Q: The target is a DUF6455 domain-containing protein from Salibaculum.

Target sequence: MTKLGDTREHYWLMLGMARARGVDLGQAMKDGRLSAPDYAEMVTACRSCTQPGACRKLLDSHASLATGPGYCVNQDKLSALAE

Starting nanobody, numbered sequentially: QVQLVESGGGLVQAGGSLRLSCVVSGSISSIDPMGWYRQAPGKQRELVAAILEFDVTEYVDSVKGRFTISKDNAKKTVYLQMNSLKPEDTADYFCNLMTDTYYRPDVWGQGTQVTVSS

A model of the two together, with the target as the first chain:
């Protein structure tokens, strides 16, 4: 069984990825497109990712991303919110 | 330039309650995300509870249903209400801004000791 990654680290990675994908999570919550439980699930899902180093490097080298990397467990959710 | 001051710790009997407070001072516009960590002798510091954006909370499994994190943005204060305390909750408790330490170094306060007797 794999232990979940650090909450602080993955919180910031999730926010960085959302920003890179052009997704405003705060606005999505205000619009009712994202619930508080959904937000919490996104954080936990990100903590299941085993590629935080690659994610950090990608975010450091790209101000925006048209699509997320294949390893991002939140890729489908972020794509749905980006529309 | 940001300082964190924890308070509210003490000695309490098992089954009792304590309320911890963390006052944040300095040049800061927001106190989310914030977390409470604890460290028992000989153990690593662990996250106990976090309050993220939009009042989203997370708890370590061992405290779910017993501890509640909350905040008061106007007072720049974060609280940890600890109920049904157990001896295994004995530790130094620290609050933290949960900054992105990839870019910024951590800053910790002195902590507040919680001791739960059986």
């Amino acid at each position: 069984m794999t232990k979940l990654g650090d909450t602080r680290e993955h919180y910031w990675l999730m926010l960085g990825m959302a920003r890179a994908r052009g997704v405003d999570l705060g606005q999505a919550m205000k619009d009712g497109r994202l619930s508080a439980p959904d937000y919490a699930e996104m954080v936990t899902a990100c903590r299941s990712c085993t590629q935080p180093g690659a994610c950090r490097k990608l975010l450091d080298s790209h101000a925006s991303l048209a699509t997320g990397p294949g390893y991002c467990v939140n890729q489908d959710k972020l794509s749905a919110l980006a529309e | 330039q940001v300082q964190l001051v924890e308070s509210g710790g003490g000695l309490v009997q098992a089954g009792g309650s304590l309320r911890l407070s963390c006052v944040v001072s300095g040049s800061i516009s927001s106190i989310d995300p914030m977390g409470w960590y604890r460290q028992a002798p000989g153990k690593q510091r662990e996250l106990v509870a976090a309050i993220l954006e939009f009042d989203v909370t997370e708890y370590v499994d061992s405290v779910k249903g017993r501890f509640t994190i909350s905040k008061d943005n106007a007072k720049k204060t974060v609280y940890l209400q600890m109920n049904s305390l157990k001896p295994e909750d004995t530790a130094d408790y620290f609050c933290n801004l949960m900054t992105d330490t990839y870019y910024r170094p951590d800053v910790w306060g002195q902590g507040t000791q919680v001791t739960v007797s059986s």

A: All structures and binding outcomes here are predictions, with no measured affinities behind them.

Q: The first trial makes Thr99→Gly, Tyr102→Trp and Tyr103→His in the binder's CDR3. True or false: the variant is predicted to bind less tightly than the starting design, our reference.

A: True, less tightly. In the reference, both tyrosines hydrogen-bond to the target's Asp60, and Tyr102 also rests against its Arg56, while Thr99 only grazes the target. The variant cannot be placed reliably, so its new contacts are unknown.

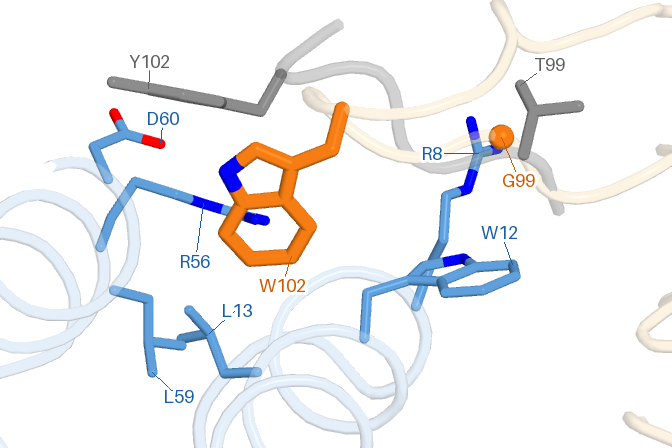
Tyr102→Trp and Thr99→Gly, overlaid on the reference pose near the target's Trp12, Arg56 and Asp60, with old side chains gray, new ones orange and target residues blue. These views use one predicted model apiece and draw its polar contacts as dashes; the text follows the consensus of the predictions, so the two can differ.

Q: Do Phe54→Ile in CDR2 and Asn96→Tyr in CDR3 give tighter predicted binding than the reference?

A: No, far weaker. Phe54 lies against the target's Gly26, Met29 and Tyr39, and Asn96 hydrogen-bonds to its Arg8. No dependable pose emerges for the variant. Shrinking a hydrophobic contact or crowding a polar one could each be responsible.

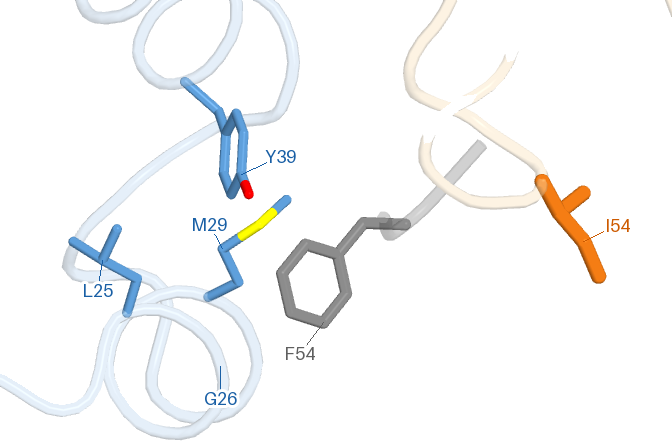
Phe54→Ile, overlaid on the reference pose by the target's Gly26, Met29 and Tyr39.

Q: Is binding expected to survive Glu53→Met in CDR2 and Asp100→Gln in CDR3 intact?

A: No, it weakens greatly. Glu53 makes only light contact, but Asp100 touches the target's Trp12 and forms a salt bridge with its Arg56. Neutral glutamine cannot supply that charge pairing, which may matter, though the variant's placement is too uncertain to tell.

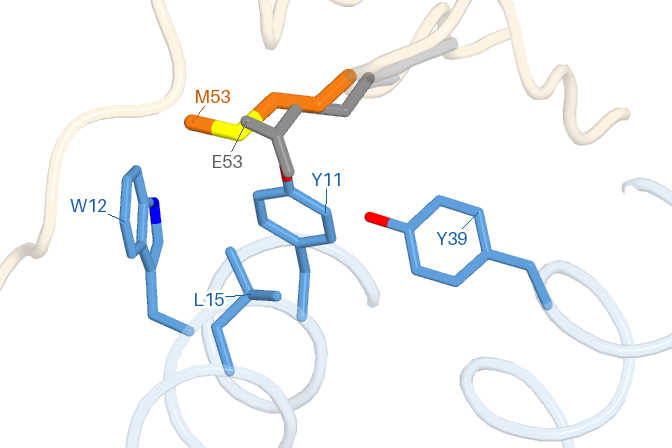
Glu53→Met near the target's Tyr11, Leu15 and Tyr39.

Q: Assess whether Tyr102→Glu damages predicted binding.

A: It doesn't; binding improves, and this variant becomes the reference. Glutamate gives up the tyrosine's contact and hydrogen bond with the target's Asp60 but stays against its Arg56. A negative side chain beside that positive one plausibly explains the gain, although no salt bridge between them appears in this model.

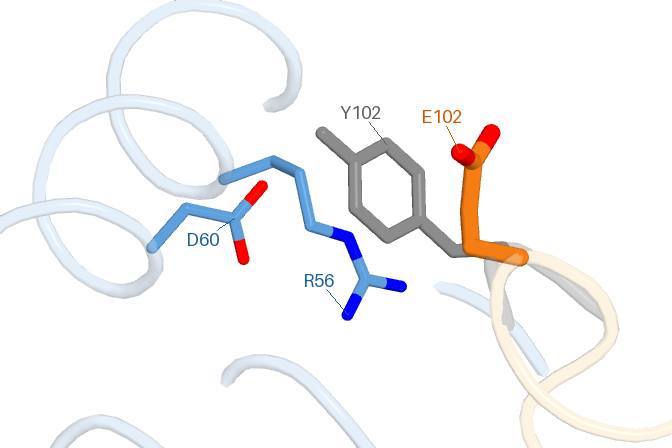
Tyr102→Glu beside the target's Arg56 and Asp60.

Q: True or false: with Pro33→Ala in CDR1 and Arg104→Glu in CDR3, predicted binding is weaker than the reference's.

A: True, much weaker. Pro33 touches the target's Tyr11 and Trp12, whereas alanine reaches only Tyr11. Arg104 brushes Trp12, and glutamate finds no stable contact. The binder's Ile31 and Asp32 also leave Trp12, and new hydrogen bonds from CDR2 apparently don't compensate.

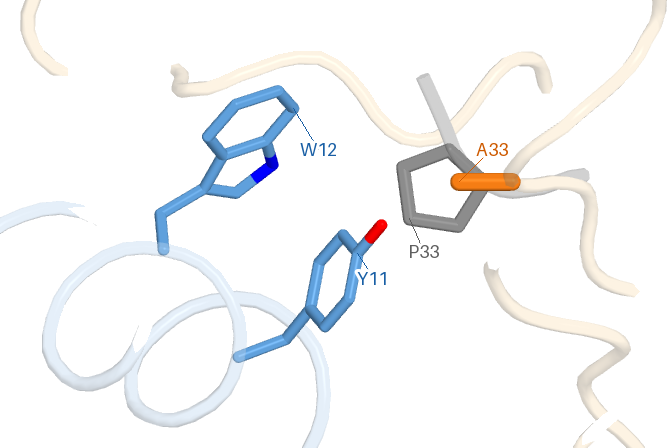
Pro33→Ala by the target's Tyr11 and Trp12.

Q: Is the variant with Phe54→Met, Thr101→Pro and Arg104→Glu predicted to bind more tightly than the reference?

A: No, less tightly. Met54 keeps the target's Met29 but trades Gly26 and Tyr39 for Lys30. In CDR3, Pro101 adds the target's Trp12 to threonine's contact with Arg8, and Glu104 makes a backbone hydrogen bond to Arg8. CDR1 again loses contacts with Trp12, but no single mutation can be blamed.

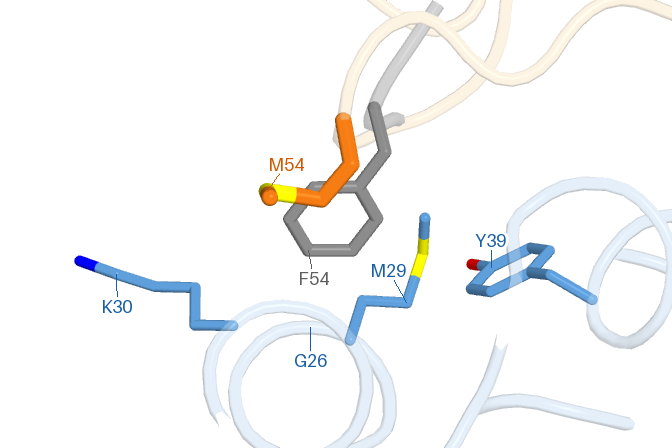
Phe54→Met among the target's Gly26, Met29, Lys30 and Tyr39.

Q: Does modelled binding come through Asn96→Asp and Asp100→Thr intact?

A: No, it drops sharply, and the variant has no trustworthy pose. Aspartate at 96 could in principle pair with the target's Arg8, as asparagine does by hydrogen bonding. Threonine at 100, however, removes the charge facing its Arg56, a loss shared with the earlier glutamine variant.

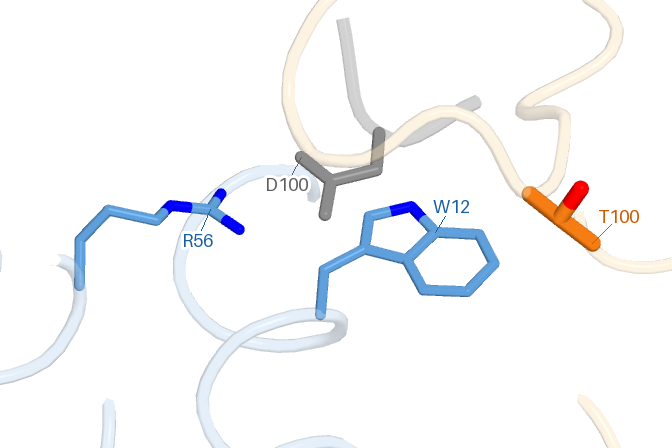
Asp100→Thr, overlaid on the reference pose near the target's Trp12 and Arg56.

Q: Assess whether Ile31→Gly, Met98→Phe and Thr99→Arg harm predicted binding.

A: They do; binding suffers badly. In CDR1, Ile31 covers the target's Trp12 and Leu15 and makes a backbone hydrogen bond to Tyr11, and glycine keeps none of this. Phe98 spreads over the target's Thr7, Arg8 and Tyr11 but loses methionine's backbone bond to Trp12, which Arg99 now makes. The binder's Asp32 and Pro33 also leave Trp12, so exposing that ring may be part of the cost.

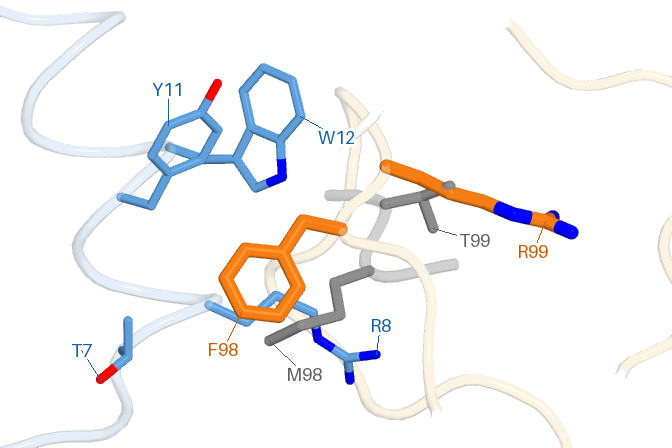
Met98→Phe and Thr99→Arg by the target's Thr7, Arg8, Tyr11 and Trp12.

Q: True or false: Phe54→Thr, Glu58→Leu and Thr99→Arg leave the binder with weaker predicted binding than the reference.

A: True, it is weaker. The small Thr54 keeps only the target's Met29. Also in CDR2, Leu58 touches the target's Ala40 but forfeits glutamate's salt bridge with Arg47. Arg99 sits as loosely as threonine does. The CDR2 losses are plausible causes, though CDR1 sheds contacts too.

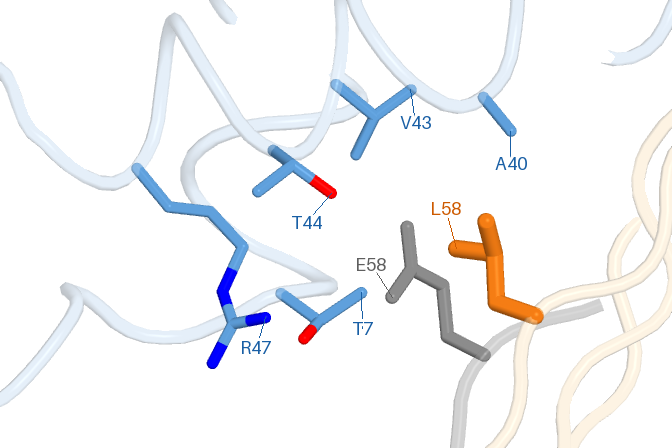
Glu58→Leu near the target's Ala40, Thr44 and Arg47.

Q: Do Ile31→Lys, Glu58→Tyr and Thr101→Pro make the binder bind more tightly in the predictions?

A: Yes, far more tightly, and all three enter the reference. Tyr58 replaces the salt bridge with a broader fit, lying along the target's helix at Ala40, Val43 and Thr44 and hydrogen-bonding to Thr44 and Arg47. A ring with a hydroxyl suits such a partly hydrophobic, partly polar patch. Pro101 touches the target's Arg8 and Trp12 and may stiffen CDR3, while Lys31 makes less contact than isoleucine. Tyr58 looks the likeliest contributor, but the credit belongs to the set.

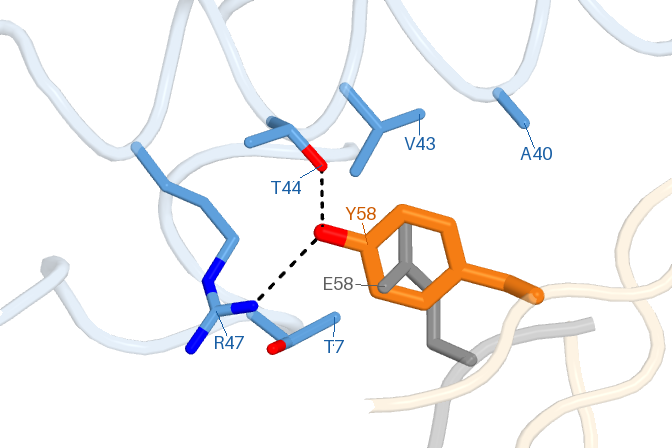
Glu58→Tyr along the target's Ala40, Val43, Thr44 and Arg47.

Q: In this reference, is binding predicted to survive Phe54→Met and Arg104→Glu intact?

A: No, it weakens. Met54 again exchanges the target's Gly26 and Tyr39 for Lys30, keeping Met29. Position 104 makes a backbone hydrogen bond to the target's Arg8 with either side chain, and the binder's Glu53 gains a hold on Tyr39. These contacts don't clearly explain the decline.

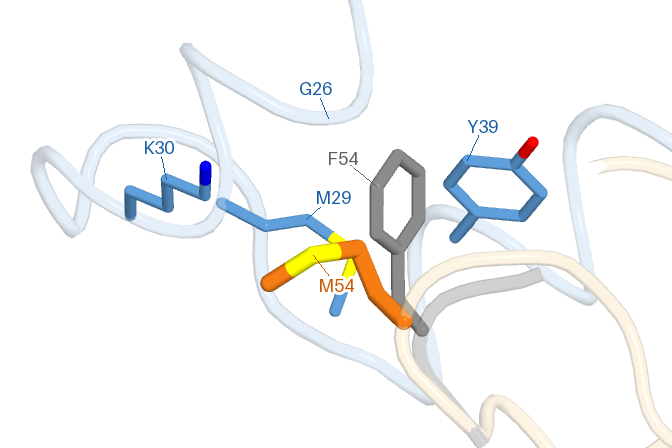
Phe54→Met near the target's Gly26, Met29, Lys30 and Tyr39.

Q: Assess whether Pro33→Arg and Leu52→Ile impair computed binding.

A: They do, severely, and the variant cannot be positioned with confidence. Both original residues press against the target's Tyr11, with Pro33 also meeting Trp12 and Leu52, in CDR2, meeting Tyr39. A long, charged arginine may not fit among these rings, and isoleucine's earlier branching could also disturb the fit.

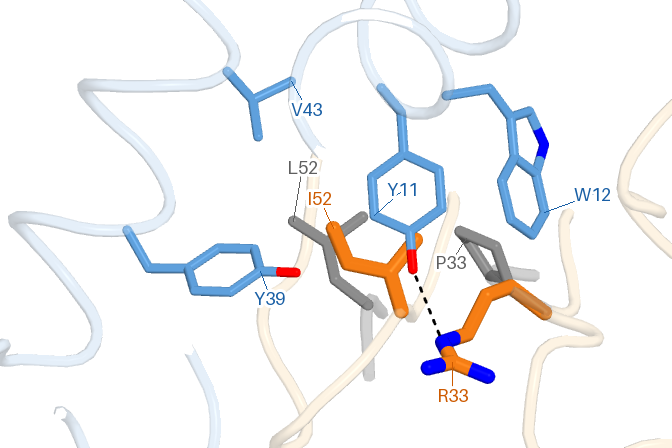
Leu52→Ile and Pro33→Arg around the target's Tyr11, Trp12 and Tyr39.

Q: True or false: the Glu102→Pro variant is predicted to bind less tightly than the reference.

A: True, far less tightly. In this reference, Glu102 forms a salt bridge with the target's Arg56, despite lying near the like-charged Asp60. Proline scarcely reaches Arg56. The binder's Asp100 takes up a bridge to it, but Thr99 loses its hydrogen bonds to the target's Arg8 and Pro101 leaves Trp12. Proline seems both to remove a useful charge and to reshape the loop.

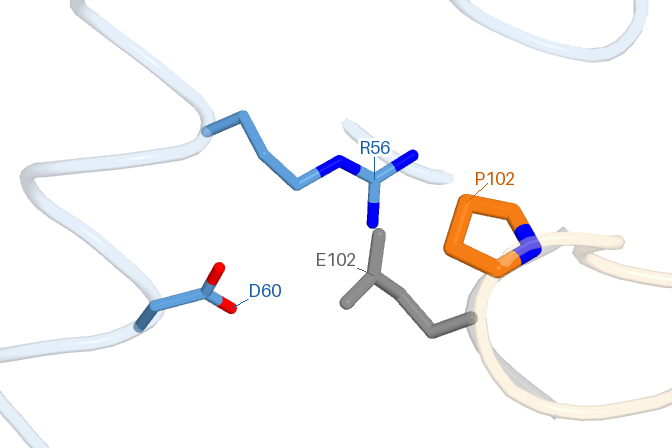
Glu102→Pro by the target's Arg56 and Asp60.

Q: Is tighter binding expected from Leu52→Pro, Val56→Phe and Thr99→Asp?

A: No, much weaker binding, with no reliable pose. Leu52 sits against the target's Tyr11 and Tyr39, Val56 nestles among its Met29, Ala36 and Tyr39, and Thr99 hydrogen-bonds to its Arg8 and Trp12. Proline could distort CDR2, phenylalanine could overfill valine's space, and aspartate could disrupt CDR3's bonding.

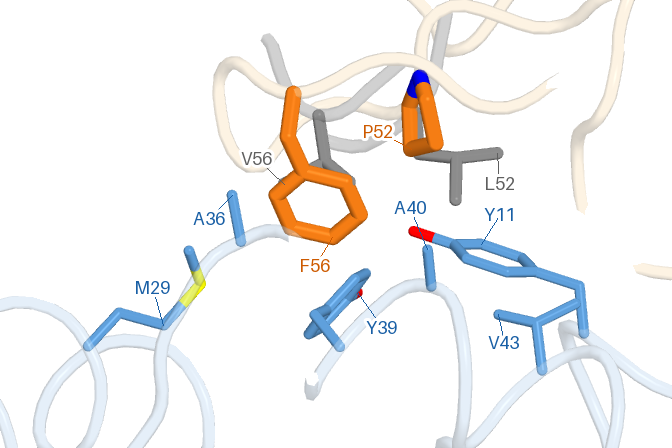
Val56→Phe and Leu52→Pro, overlaid on the reference pose near the target's Tyr11, Met29, Ala36 and Tyr39.

Q: Does predicted binding survive Pro33→Ala together with Phe54→Met?

A: Yes, and it improves, so both join the reference. Ala33 keeps the target's Tyr11 and releases Trp12, while the binder's Lys31 now rests on Trp12 and makes a backbone hydrogen bond to Tyr11. Met54 touches the target's Gly26, Met29 and Lys30, leaving Tyr39, which gains a hydrogen bond from the binder's Glu53. The smaller and more flexible side chains may let their neighbors settle closer. Each mutation has appeared in weaker variants, always with Arg104→Glu, which casts suspicion on that charge reversal, though the backgrounds also differ.

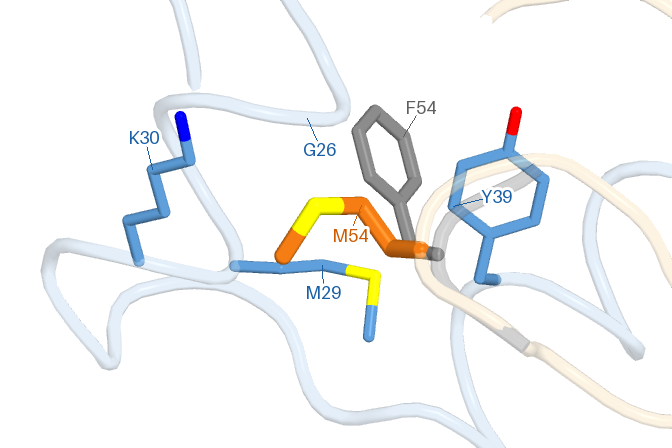
Phe54→Met against the target's Gly26, Met29 and Lys30, with Tyr39 also drawn.

Q: Assess whether Pro101→Tyr and Pro105→Thr in CDR3 damage modelled binding.

A: They do, heavily. Tyr101 leaves the target's Arg8 to reach across Trp12, Leu13, Gly16 and Leu59 and hydrogen-bond to Asp60. Position 105 stays marginal. But the binder's Lys31 loses the target's Tyr11 and Trp12, and its Arg104 moves close to the target's Arg56, a like charge. Removing both prolines may rearrange the loop at a cost that outweighs the new contacts.

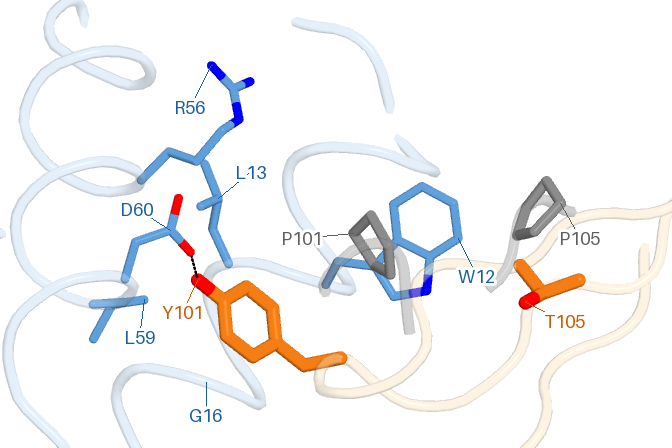
Pro101→Tyr and Pro105→Thr near the target's Trp12, Leu13, Leu59 and Asp60, with the reference binder overlaid on the new pose.

Q: True or false: Glu53→Leu, Tyr58→Glu and Met98→Phe lower predicted affinity relative to the reference.

A: True, by a wide margin. Leu53 touches the target's Leu25, Gly26 and Tyr39 but loses glutamate's hydrogen bonds to Tyr11 and Tyr39. Glu58 regains the salt bridge with the target's Arg47 and bonds to Thr7, yet abandons Ala40, Val43 and Thr44. Phe98 adds contact with the target's Thr7 and Tyr11. The CDR2 losses probably outweigh these gains.

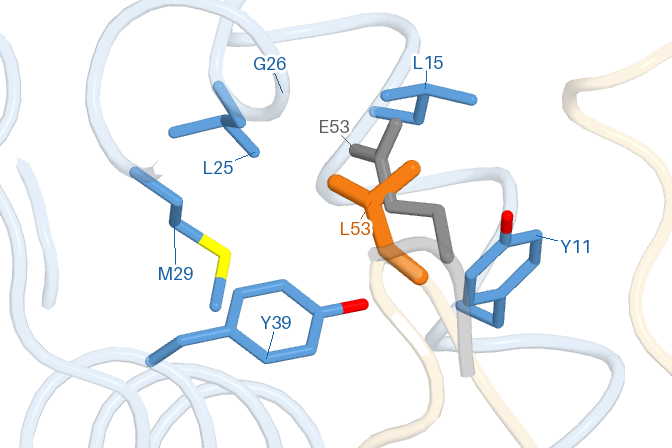
Glu53→Leu near the target's Tyr11, Leu25, Gly26 and Tyr39.

Q: Is the variant with Thr99→Val, Pro101→Thr and Pro105→Gly predicted to bind more tightly than the reference?

A: No, far less tightly. Valine resembles threonine in shape but lacks its hydroxyl, and position 99 loses its hydrogen bonds to the target's Arg8 and Trp12, including those through the backbone. Thr101 keeps Arg8 but not Trp12, and Gly105 has no lasting contact. The binder's Arg104 also loses its bond to Arg8, suggesting a looser CDR3 overall.

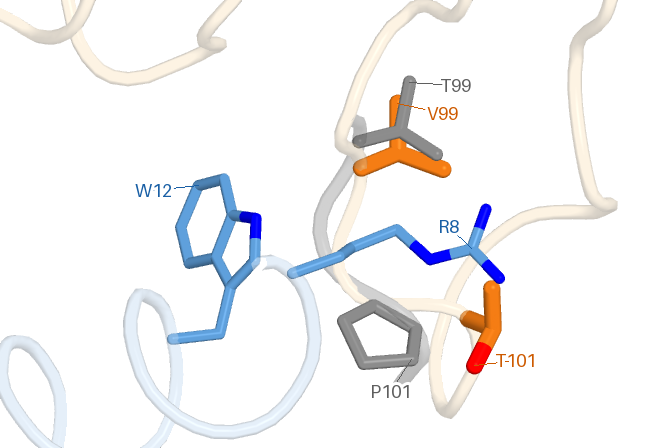
Thr99→Val and Pro101→Thr by the target's Arg8 and Trp12.

Q: Is binding expected to stay intact with Leu52→Met and Thr99→Lys?

A: No, it falls steeply. Met52 keeps the target's Tyr11 but swaps Tyr39 for Val43, and the binder's Tyr58 loses Val43 and Ala40, perhaps displaced by it. Lys99 preserves the backbone hydrogen bonds but loses threonine's side-chain bond to the target's Arg8, and brings a positive charge near it. Either mutation could be responsible.

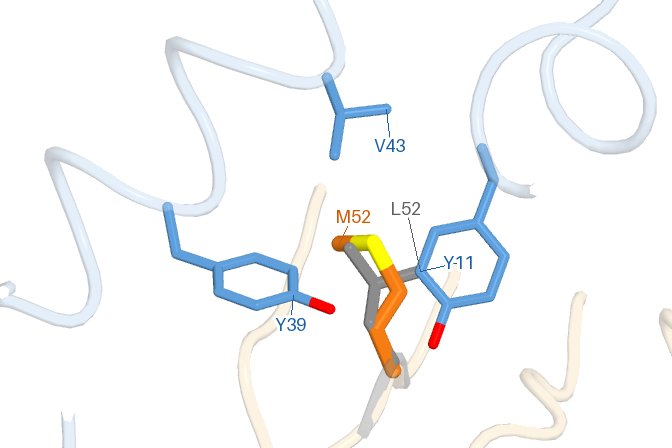
Leu52→Met among the target's Tyr11, Tyr39 and Val43.

Q: Which design is best overall?

A: The reference carrying Ile31→Lys, Pro33→Ala, Phe54→Met, Glu58→Tyr, Thr101→Pro and Tyr102→Glu. It is predicted to bind far more tightly than the starting design, with a confidently modelled interface.

Its sequence: QVQLVESGGGLVQAGGSLRLSCVVSGSISSKDAMGWYRQAPGKQRELVAAILEMDVTYYVDSVKGRFTISKDNAKKTVYLQMNSLKPEDTADYFCNLMTDPEYRPDVWGQGTQVTVSS

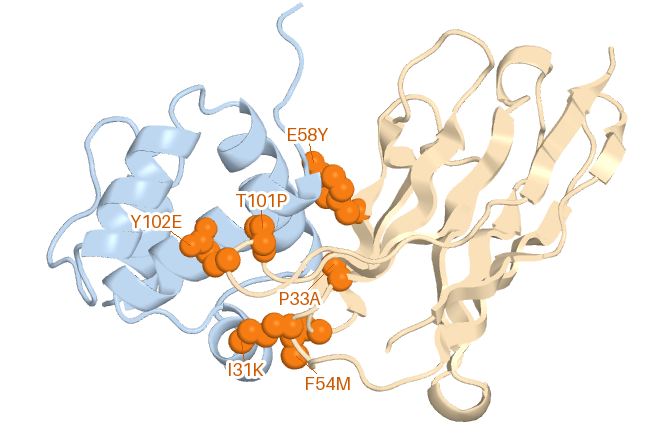
The whole final complex, with the target pale blue, the binder pale orange and side chains that differ from the start as orange spheres.

Q: What does this target want from a binder?

A: The predictions favor a close hold on the target helix bearing Arg8, Tyr11 and Trp12. CDR1 supplies Lys31 and a small Ala33. CDR3 supplies Met98, a hydrogen-bonding Thr99, a rigid Pro101 and acidic side chains, with Asp106 facing the target's Arg8 and Glu102 its Arg56.

Along the target's surface from Met29 to Arg47, they favor moderately sized hydrophobic residues in CDR2, namely Leu52, Met54 and Val56, with a polar Glu53 bonding to the target's Tyr39. Position 58 does best in designs with tyrosine, which offers both a broad face and hydrogen bonds.

They disfavor proline at 102, and variants that replace Leu52, Asn96, Thr99 or Asp100 or put glutamate at 104. Only the mutations at 102 are tested alone, so the other preferences are inferred from combinations. Extra contacts at one position tend not to help when neighboring residues lose theirs.